Designing a Minibinder for an ECF Sigma-70 Factor

How can a small protein cover an oily patch while satisfying the charges around it? That was the problem posed by this site on an RNA polymerase sigma-70 factor of the ECF subfamily, from Betaproteobacteria. Its helices presented aromatic rings and a methionine, bordered by acids, arginines and a short loop.

The target sequence was: MIQSACDTAWPDQPERGNSTQAAAFGIQFCRMHDDQTDEVLMQRYAAGDMAAFETLYTRHRRGLYAFISRQSPQPAWVDDIFQDTWLAVTRARQTYQSTAQFRTWLYQIARHRLIDLIRQRDPLKLAELEADEEHDAVAGIASDRPGPDQQLEAHQQHQRLNQALAALPANQREAFLLREHGELSIDDIAQLTGVSTETAKSRLRYAIAKLKSALMGSV

The starting binder, 63 residues long, was: MSEETRRKLFYRAVSMFKTYRDKYKREGTIDSKTLAKNSLIMAQDLAKGRPELEEELKKAINE

Here is the predicted structure of the unmutated complex.
């Protein structure tokens, strides 16, 4: 009864040329380069195919983790939100409608978990997230800045980006991260966050402008 | 879904659970923990209402 999902879920050859160097070739290729769409993988997963889930997870885990890490007010929440998001995907797998992009659905789940935790633990942050347009009022998460030290340039650039992101109004940071890590379109961001396309576009435009200003210099 | 297909998918989920549980014991990574948990939930769902699969799952959990 058990069969490798790789053997059944790999109906075709990739566009790669002649692959007759048989054994060493097939194992790795089956796992990494079966480029079924997320939606097809979700259909297989909804039917119980864990190999499809493994592919979806591998494809999206880094972007999702980065999004959660940069949106969570507390580092201690990140792993729980990440795990709960994937558990929710598993439990809701049969309610997923393939007419929606999987990425939009995935990030919606993560966003809902994040909002739920903020509602429970930090109601003032919730008010910031639910306001239609948080203009210049409050930097999101507090930023603390180490002194100017130019040792590891790549490490310092990463820290400067994280600090600049934390200083954005929460809605603007969210729009940017959904674009950057979720690769969602403006229309998808608008739908996910419950605003007009014009509002989503504006949030993203302001976020980019503020990040450029904050990171000005030899970046 | 046929019962033959259900059994195939069940044993695949159990195999993945064991693999990632063992990886989690060695490495303690969030990836291995997440994959182990999701594999277990799928195995539980596929075994529901099938006493022989439920017993196999209990054995796998206790290994």
């Amino acid at each position: 009864m058990i069969q490798s999902a790789c053997d059944t879920a790999w109906p075709d050859q990739p566009e790669r040329g002649n692959s007759t160097q048989a054994a060493a070739f097939g194992i790795q290729f089956c796992r990494m380069h079966d480029d079924q769409t997320d939606e097809v993988l979700m259909q297989r997963y909804a039917a119980g195919d864990m190999a499809a889930f493994e592919t979806l997870y591998t494809r999206h885990r880094r972007g999702l983790y980065a999004f959660i890490s940069r949106q969570s007010p507390q580092p201690a929440w990140v792993d729980d939100i990440f795990q709960d998001t994937w558990l929710a995907v598993t439990r809701a797998r049969q309610t997923y409608q393939s007419t929606a992009q999987f990425r939009t659905w995935l990030y919606q789940i993560a966003r809902h978990r994040l909002i739920d935790l903020i509602r429970q633990r930090d109601p003032l942050k919730l008010a910031e997230l639910e306001a239609d347009e948080e203009h210049d009022a409050v930097a999101g998460i507090a930023s603390d800045r180490p002194g100017p030290d130019q040792q590891l340039e790549a490490h310092q650039q990463h820290q400067r980006l994280n600090q600049a992101l934390a200083a954005l109004p929460a809605n603007q940071r969210e729009a940017f991260l959904l674009r950057e890590h979720g690769e969602l379109s403006i229309d998808d961001i608008a739908q996910l966050t419950g605003v007009s396309t014009e509002t989503a576009k504006s949030r993203l435009r302001y976020a980019i402008a503020k990040l450029k200003s904050a990171l000005m210099g030899s970046v | 879904m046929s019962e033959e297909t259900r059994r195939k998918l069940f044993y695949r989920a159990v195999s993945m659970f064991k693999t990632y549980r063992d990886k989690y014991k060695r490495e303690g990574t969030i990836d291995s923990k997440t994959l182990a948990k999701n594999s277990l939930i799928m195995a539980q769902d596929l075994a529901k209402g099938r006493p022989e699969l439920e017993e196999e799952l209990k054995k796998a959990i206790n290994e």

The binder's first helix lay against the target's G48, D49, M50 and E54. Its second helix reached from the target's R61 and F82, across Y57, F53 and W86, to R93. Each candidate carried one substitution in the binder and was compared with the template, meaning the best design up to that point. All structures and outcomes here were predicted by computer from a model's assessment of the interface, and none was measured.

Candidate 1. We began with Y11F, which removed the hydroxyl from a first-helix tyrosine that had no steady contact with the target. Predicted affinity was essentially unchanged, and the template stayed. F11 found no lasting partner either, so the hydroxyl seemed to contribute little to the interface.

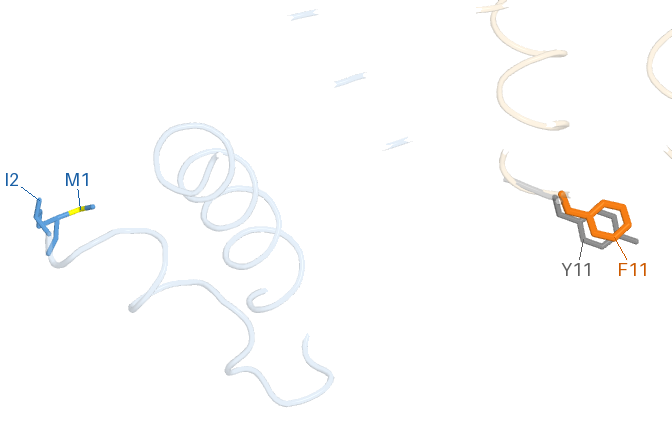
Y11F is shown with the old side chain in gray, the new one in orange and the target's M1 and I2 in blue. Each close-up shows one of several predicted models, with close polar atoms joined by dashes; the text goes by what most predictions agree on, which may be fewer bonds.

Candidate 2. R7K exchanged one positive side chain for another on the first helix, where the arginine had no consistent hold on the target. The candidate scored level with the template and was set aside. The binder shifted its pose, but K7 also remained unengaged, which probably explained the indifference.

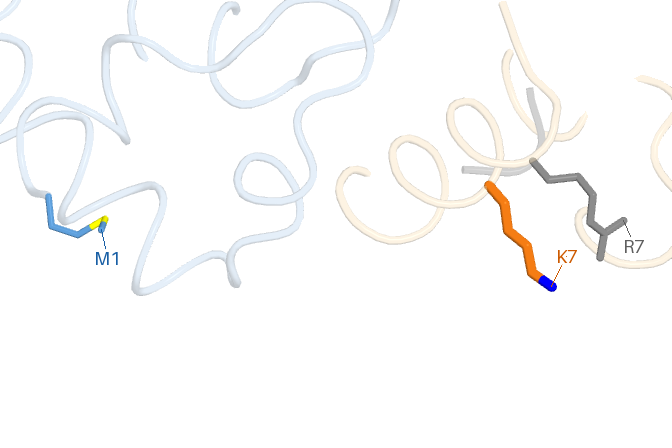
R7K is shown with the target's M1.

Candidate 3. Near the binder's N terminus, E4A trimmed a glutamate that made no stable target contact. The modelled interface neither improved nor deteriorated, so E4 remained. Alanine made no such contact either, and losing the negative charge appeared to cost nothing here.

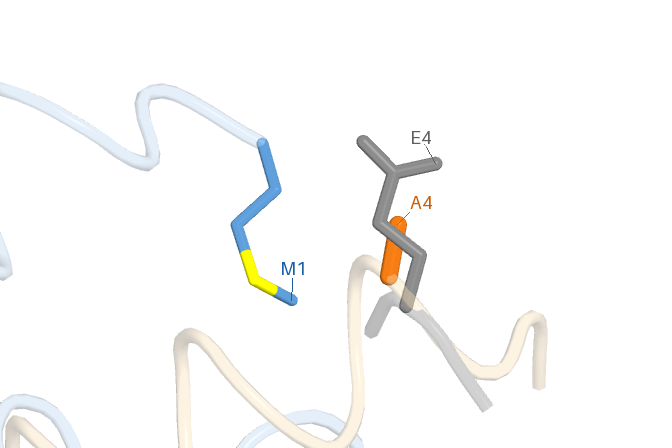
E4A is shown with the target's M1.

Candidate 4. On the second helix, I30N replaced an isoleucine that rested against the target's D79, F82 and Q83. Predicted affinity was lower, and the template kept I30. The asparagine still touched F82 and hydrogen-bonded to Q83, but no longer reached D79. The binder's K37 also gained a hydrogen bond to Q83 and contact with L87. In this template, those additions apparently did not repay the loss of nonpolar packing.

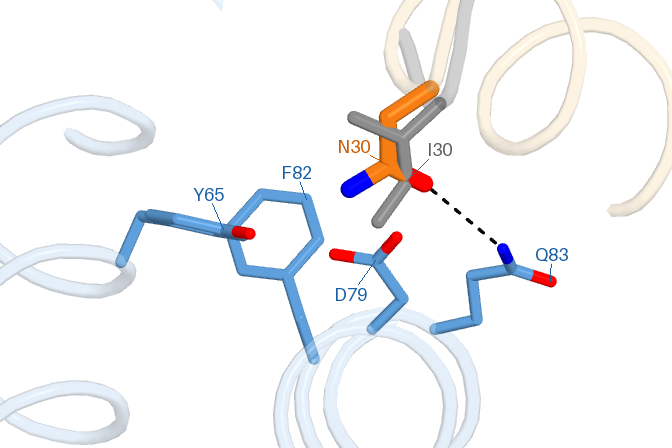
I30N is shown with the target's Y65, D79, F82 and Q83.

Candidate 5. Next door, D31H replaced an aspartate that lay against the target's Y57 and R61, hydrogen-bonding to the tyrosine and forming a salt bridge with the arginine. This candidate scored about the same as the template, which was retained. In a shifted pose, histidine touched both residues and hydrogen-bonded to each. A formal negative charge therefore seemed dispensable, provided the side chain could still engage those partners.

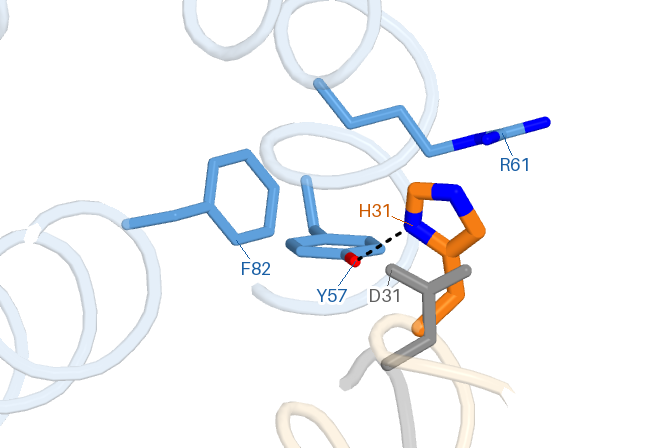
D31H is shown with the target's Y57, R61 and F82.

Candidate 6. E4Q turned the unengaged glutamate of the first helix into its neutral amide. There was no appreciable change in predicted affinity, and the substitution was not kept. Like glutamate and alanine, glutamine formed no steady contact, suggesting that this position lay outside the working interface.

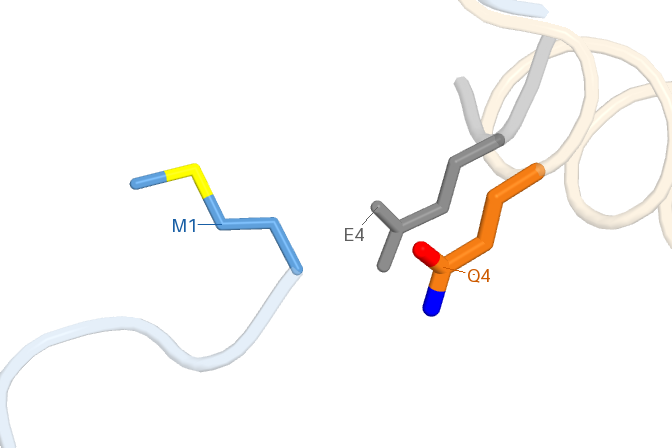
E4Q is shown with the target's M1.

Candidate 7. D31E lengthened by one methylene the aspartate that held the target's Y57 and R61, while preserving its charge. The modelled interface deteriorated sharply, so D31 stayed. The complex could not be placed reliably, leaving no new contacts to interpret. One possible reason was reach: aspartate and histidine both branch close to the backbone, whereas glutamate carries its polar group on a longer, more flexible arm.

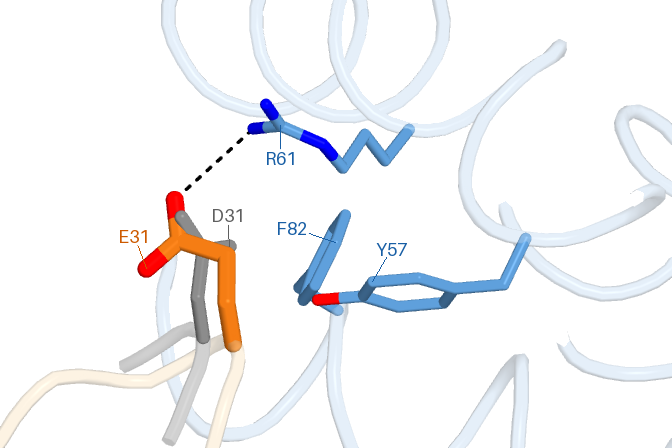
D31E is shown with the target's Y57, R61 and F82.

Candidate 8. Farther along the second helix, M42Q put an amide in place of a methionine nestled among the target's Y45, G48, M50 and R93. Predicted affinity was much higher, and this became the template. Glutamine kept contact with M50 and R93 as the binder settled into a different pose. The binder's K37 now touched L87, and its N38 hydrogen-bonded to the backbone of W86. A polar group plausibly suited the neighborhood of an arginine and a loop, although the gain may have come largely from reseating the helix.

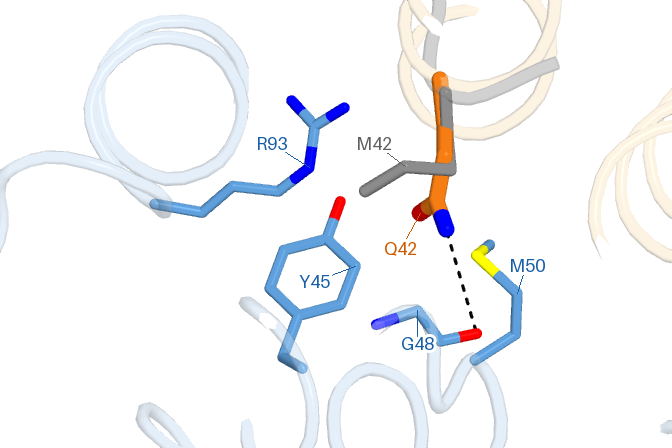
M42Q is shown with the target's Y45, G48, M50 and R93.

Candidate 9. I30K placed a long, positive side chain where isoleucine met the target's D79, F82 and Q83. It scored far below the template and was dropped. No dependable pose emerged, so contacts could not explain the result. We might have expected attraction to D79, but perhaps this spot beside F82 accommodated only compact, uncharged residues.

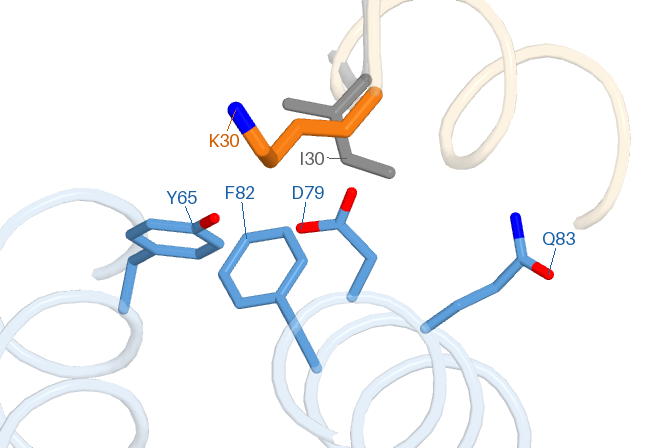
I30K is shown with the target's Y65, D79, F82 and Q83.

Candidate 10. In the middle of the second helix, L35I swapped a leucine lying against the target's F53 and Y57 for its isomer. Predicted affinity was much lower, and leucine was retained. Isoleucine touched Y57 but missed F53. The pose moved, undoing the contact between K37 and the target's L87 and the hydrogen bond from N38 to the backbone of W86. Since the two side chains are about equally large and oily, the likely cause was shape, with isoleucine branching too early to reach both rings.

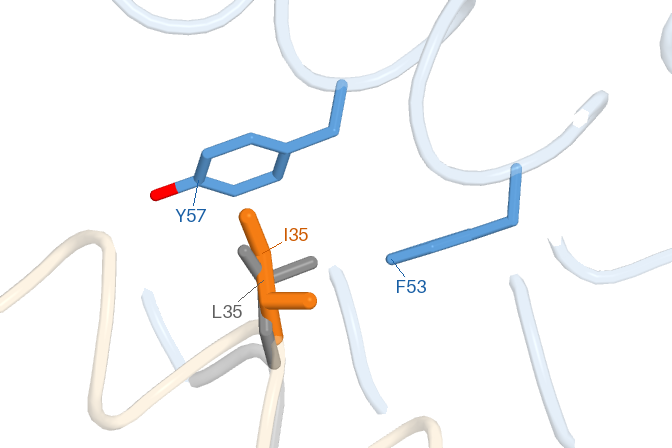
L35I is shown with the target's F53 and Y57.

Candidate 11. T34I replaced a second-helix threonine that, in the current template, touched the target's Y57, Q83 and W86. The modelled interface improved, and the substitution was carried forward alongside Q42. Isoleucine preserved those contacts and added F82. Elsewhere, the binder's K33 hydrogen-bonded to Q83, L35 reached E54 and Q42 hydrogen-bonded to the backbone of Y45, while I41 lost touch with R91. Isoleucine shares threonine's branching but offers more hydrocarbon and no hydroxyl, so it probably filled this aromatic hollow better.

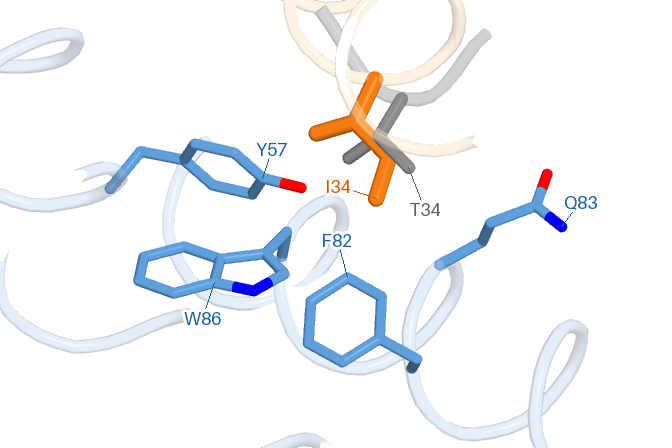
T34I is shown with the target's Y57, F82, Q83 and W86.

Candidate 12. S39L enlarged a second-helix serine that only grazed the target's M50. The candidate scored below the template, so serine stayed. Leucine did settle against M50, and the binder's N38 gained packing and a hydrogen bond with Y45. However, M16 lost the target's E54, and Q42 lost both its contact with G48 and its hydrogen bond to the backbone of Y45. The extra bulk seemed to win a local contact at its neighbors' expense.

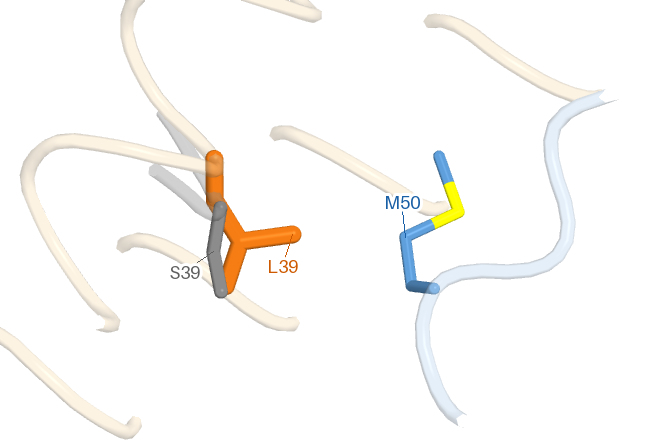
S39L is shown with the target's M50.

Candidate 13. Back on the first helix, L9Y replaced a leucine whose contact in this template was the target's G48. Predicted affinity was higher, and Y9 joined I34 and Q42 in a new template. The tyrosine spread across A47, G48 and D49. Glycine leaves the backbone exposed, and a broad, flat ring probably covered that stretch better than leucine could.

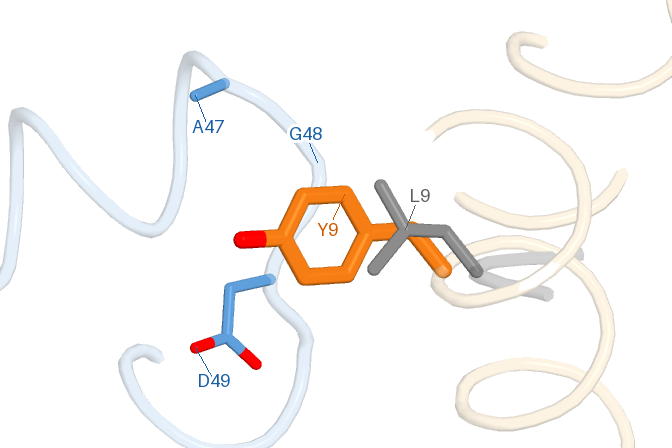
L9Y is shown with the target's A47, G48 and D49.

Candidate 14. I30N was tried again, now with Y9, I34 and Q42 present, and with isoleucine still touching the target's D79, F82 and Q83. This time predicted affinity held about steady, and the template was unchanged. Asparagine hydrogen-bonded to D79 and Q83 and lay against D79 and F82, while the binder's Q42 lost its packing with Y45. The bond to D79, or I34's coverage of F82, may have offset the penalty seen earlier. The same substitution could thus fare differently in a different background.

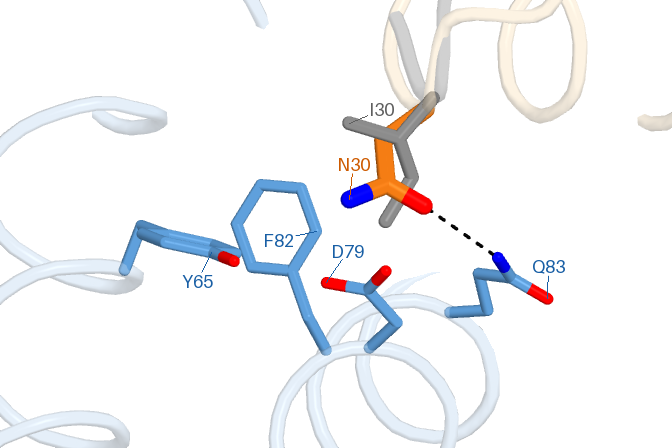
I30N is shown with the target's Y65, D79, F82 and Q83.

Candidate 15. A13W introduced the largest side chain where a first-helix alanine touched the target's M50. The modelled interface deteriorated badly, and A13 was kept. Tryptophan contacted G48 and M50, while the binder's N38 gained packing and a hydrogen bond with Y45, and Q42 gained packing with R93. But Y9 lost A47, G48 and D49 altogether. The bulky indole probably acted as a wedge, lifting the tyrosine off the loop.

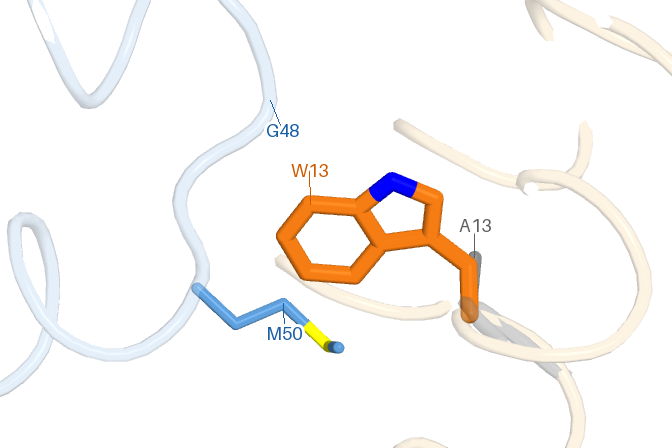
A13W is shown with the target's G48 and M50, with the old binder laid onto the new pose.

Candidate 16. Y9E substituted an acid for the ring covering the target's A47, G48 and D49. This candidate scored far below the template and was discarded. Glutamate kept only G48 and brought its negative charge close to that of D49. The binder's Q42 also lost its packing and backbone hydrogen bond with Y45. Repulsion and reduced coverage of the loop probably both contributed.

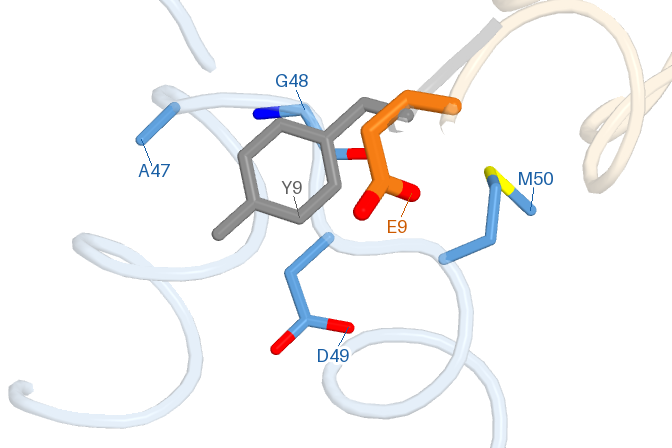
Y9E is shown with the target's A47, G48, D49 and M50.

Candidate 17. A13L put a medium-sized hydrophobic residue in place of the alanine beside the target's M50. Predicted affinity was far lower, and the template stood. Leucine still touched M50, and the binder's N38 gained a hydrogen bond to Y45. However, Y9 came away from A47 and D49, and R12 lost its salt bridge with D49. As with tryptophan, there appeared to be too little room for the first helix to stay seated.

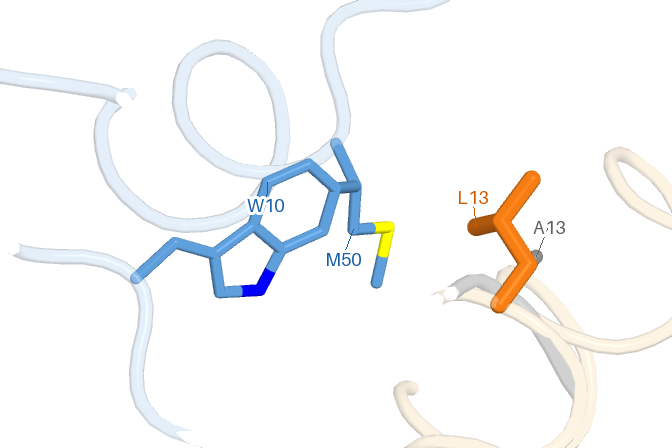
A13L is shown with the target's W10 and M50, with the old binder laid onto the new pose.

The best design was therefore candidate 13, combining L9Y, T34I and M42Q. Its interface was modelled with confidence, and its predicted affinity was much higher than that of the starting binder.

Its sequence was: MSEETRRKYFYRAVSMFKTYRDKYKREGTIDSKILAKNSLIQAQDLAKGRPELEEELKKAINE

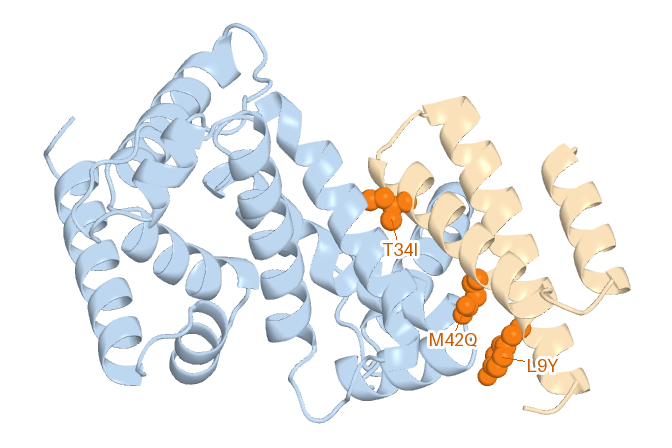
The whole final complex is shown with the target in pale blue, the binder in pale orange and the side chains that differ from the start as orange spheres.

So what did this target want from a binder? At the aromatic center, the predictions favored carefully shaped hydrocarbon: I34 against the target's Y57, F82, Q83 and W86, and L35 reaching both F53 and Y57. Beside them, position 30 suited isoleucine, with asparagine tolerated in the later template, and position 31 accepted aspartate or histidine facing Y57 and R61.

Around the target's loop, the predictions favored an aromatic ring at position 9 and glutamine at 42. In the final model, that glutamine hydrogen-bonded to R93 and to the backbones of Y45 and G48. Further polar links joined the binder's R12 to D49, Y20 to E54, N38 to T90 and D45 to R93, though these residues were never varied. The substitutions tried at positions 4, 7 and 11 made little difference.

The predictions argued against an acid at position 9, lysine at 30, glutamate at 31 and isoleucine at 35. They also discouraged extra bulk facing the target's M50, where the binder's small A13 and S39 appeared to leave room for the surrounding contacts to form.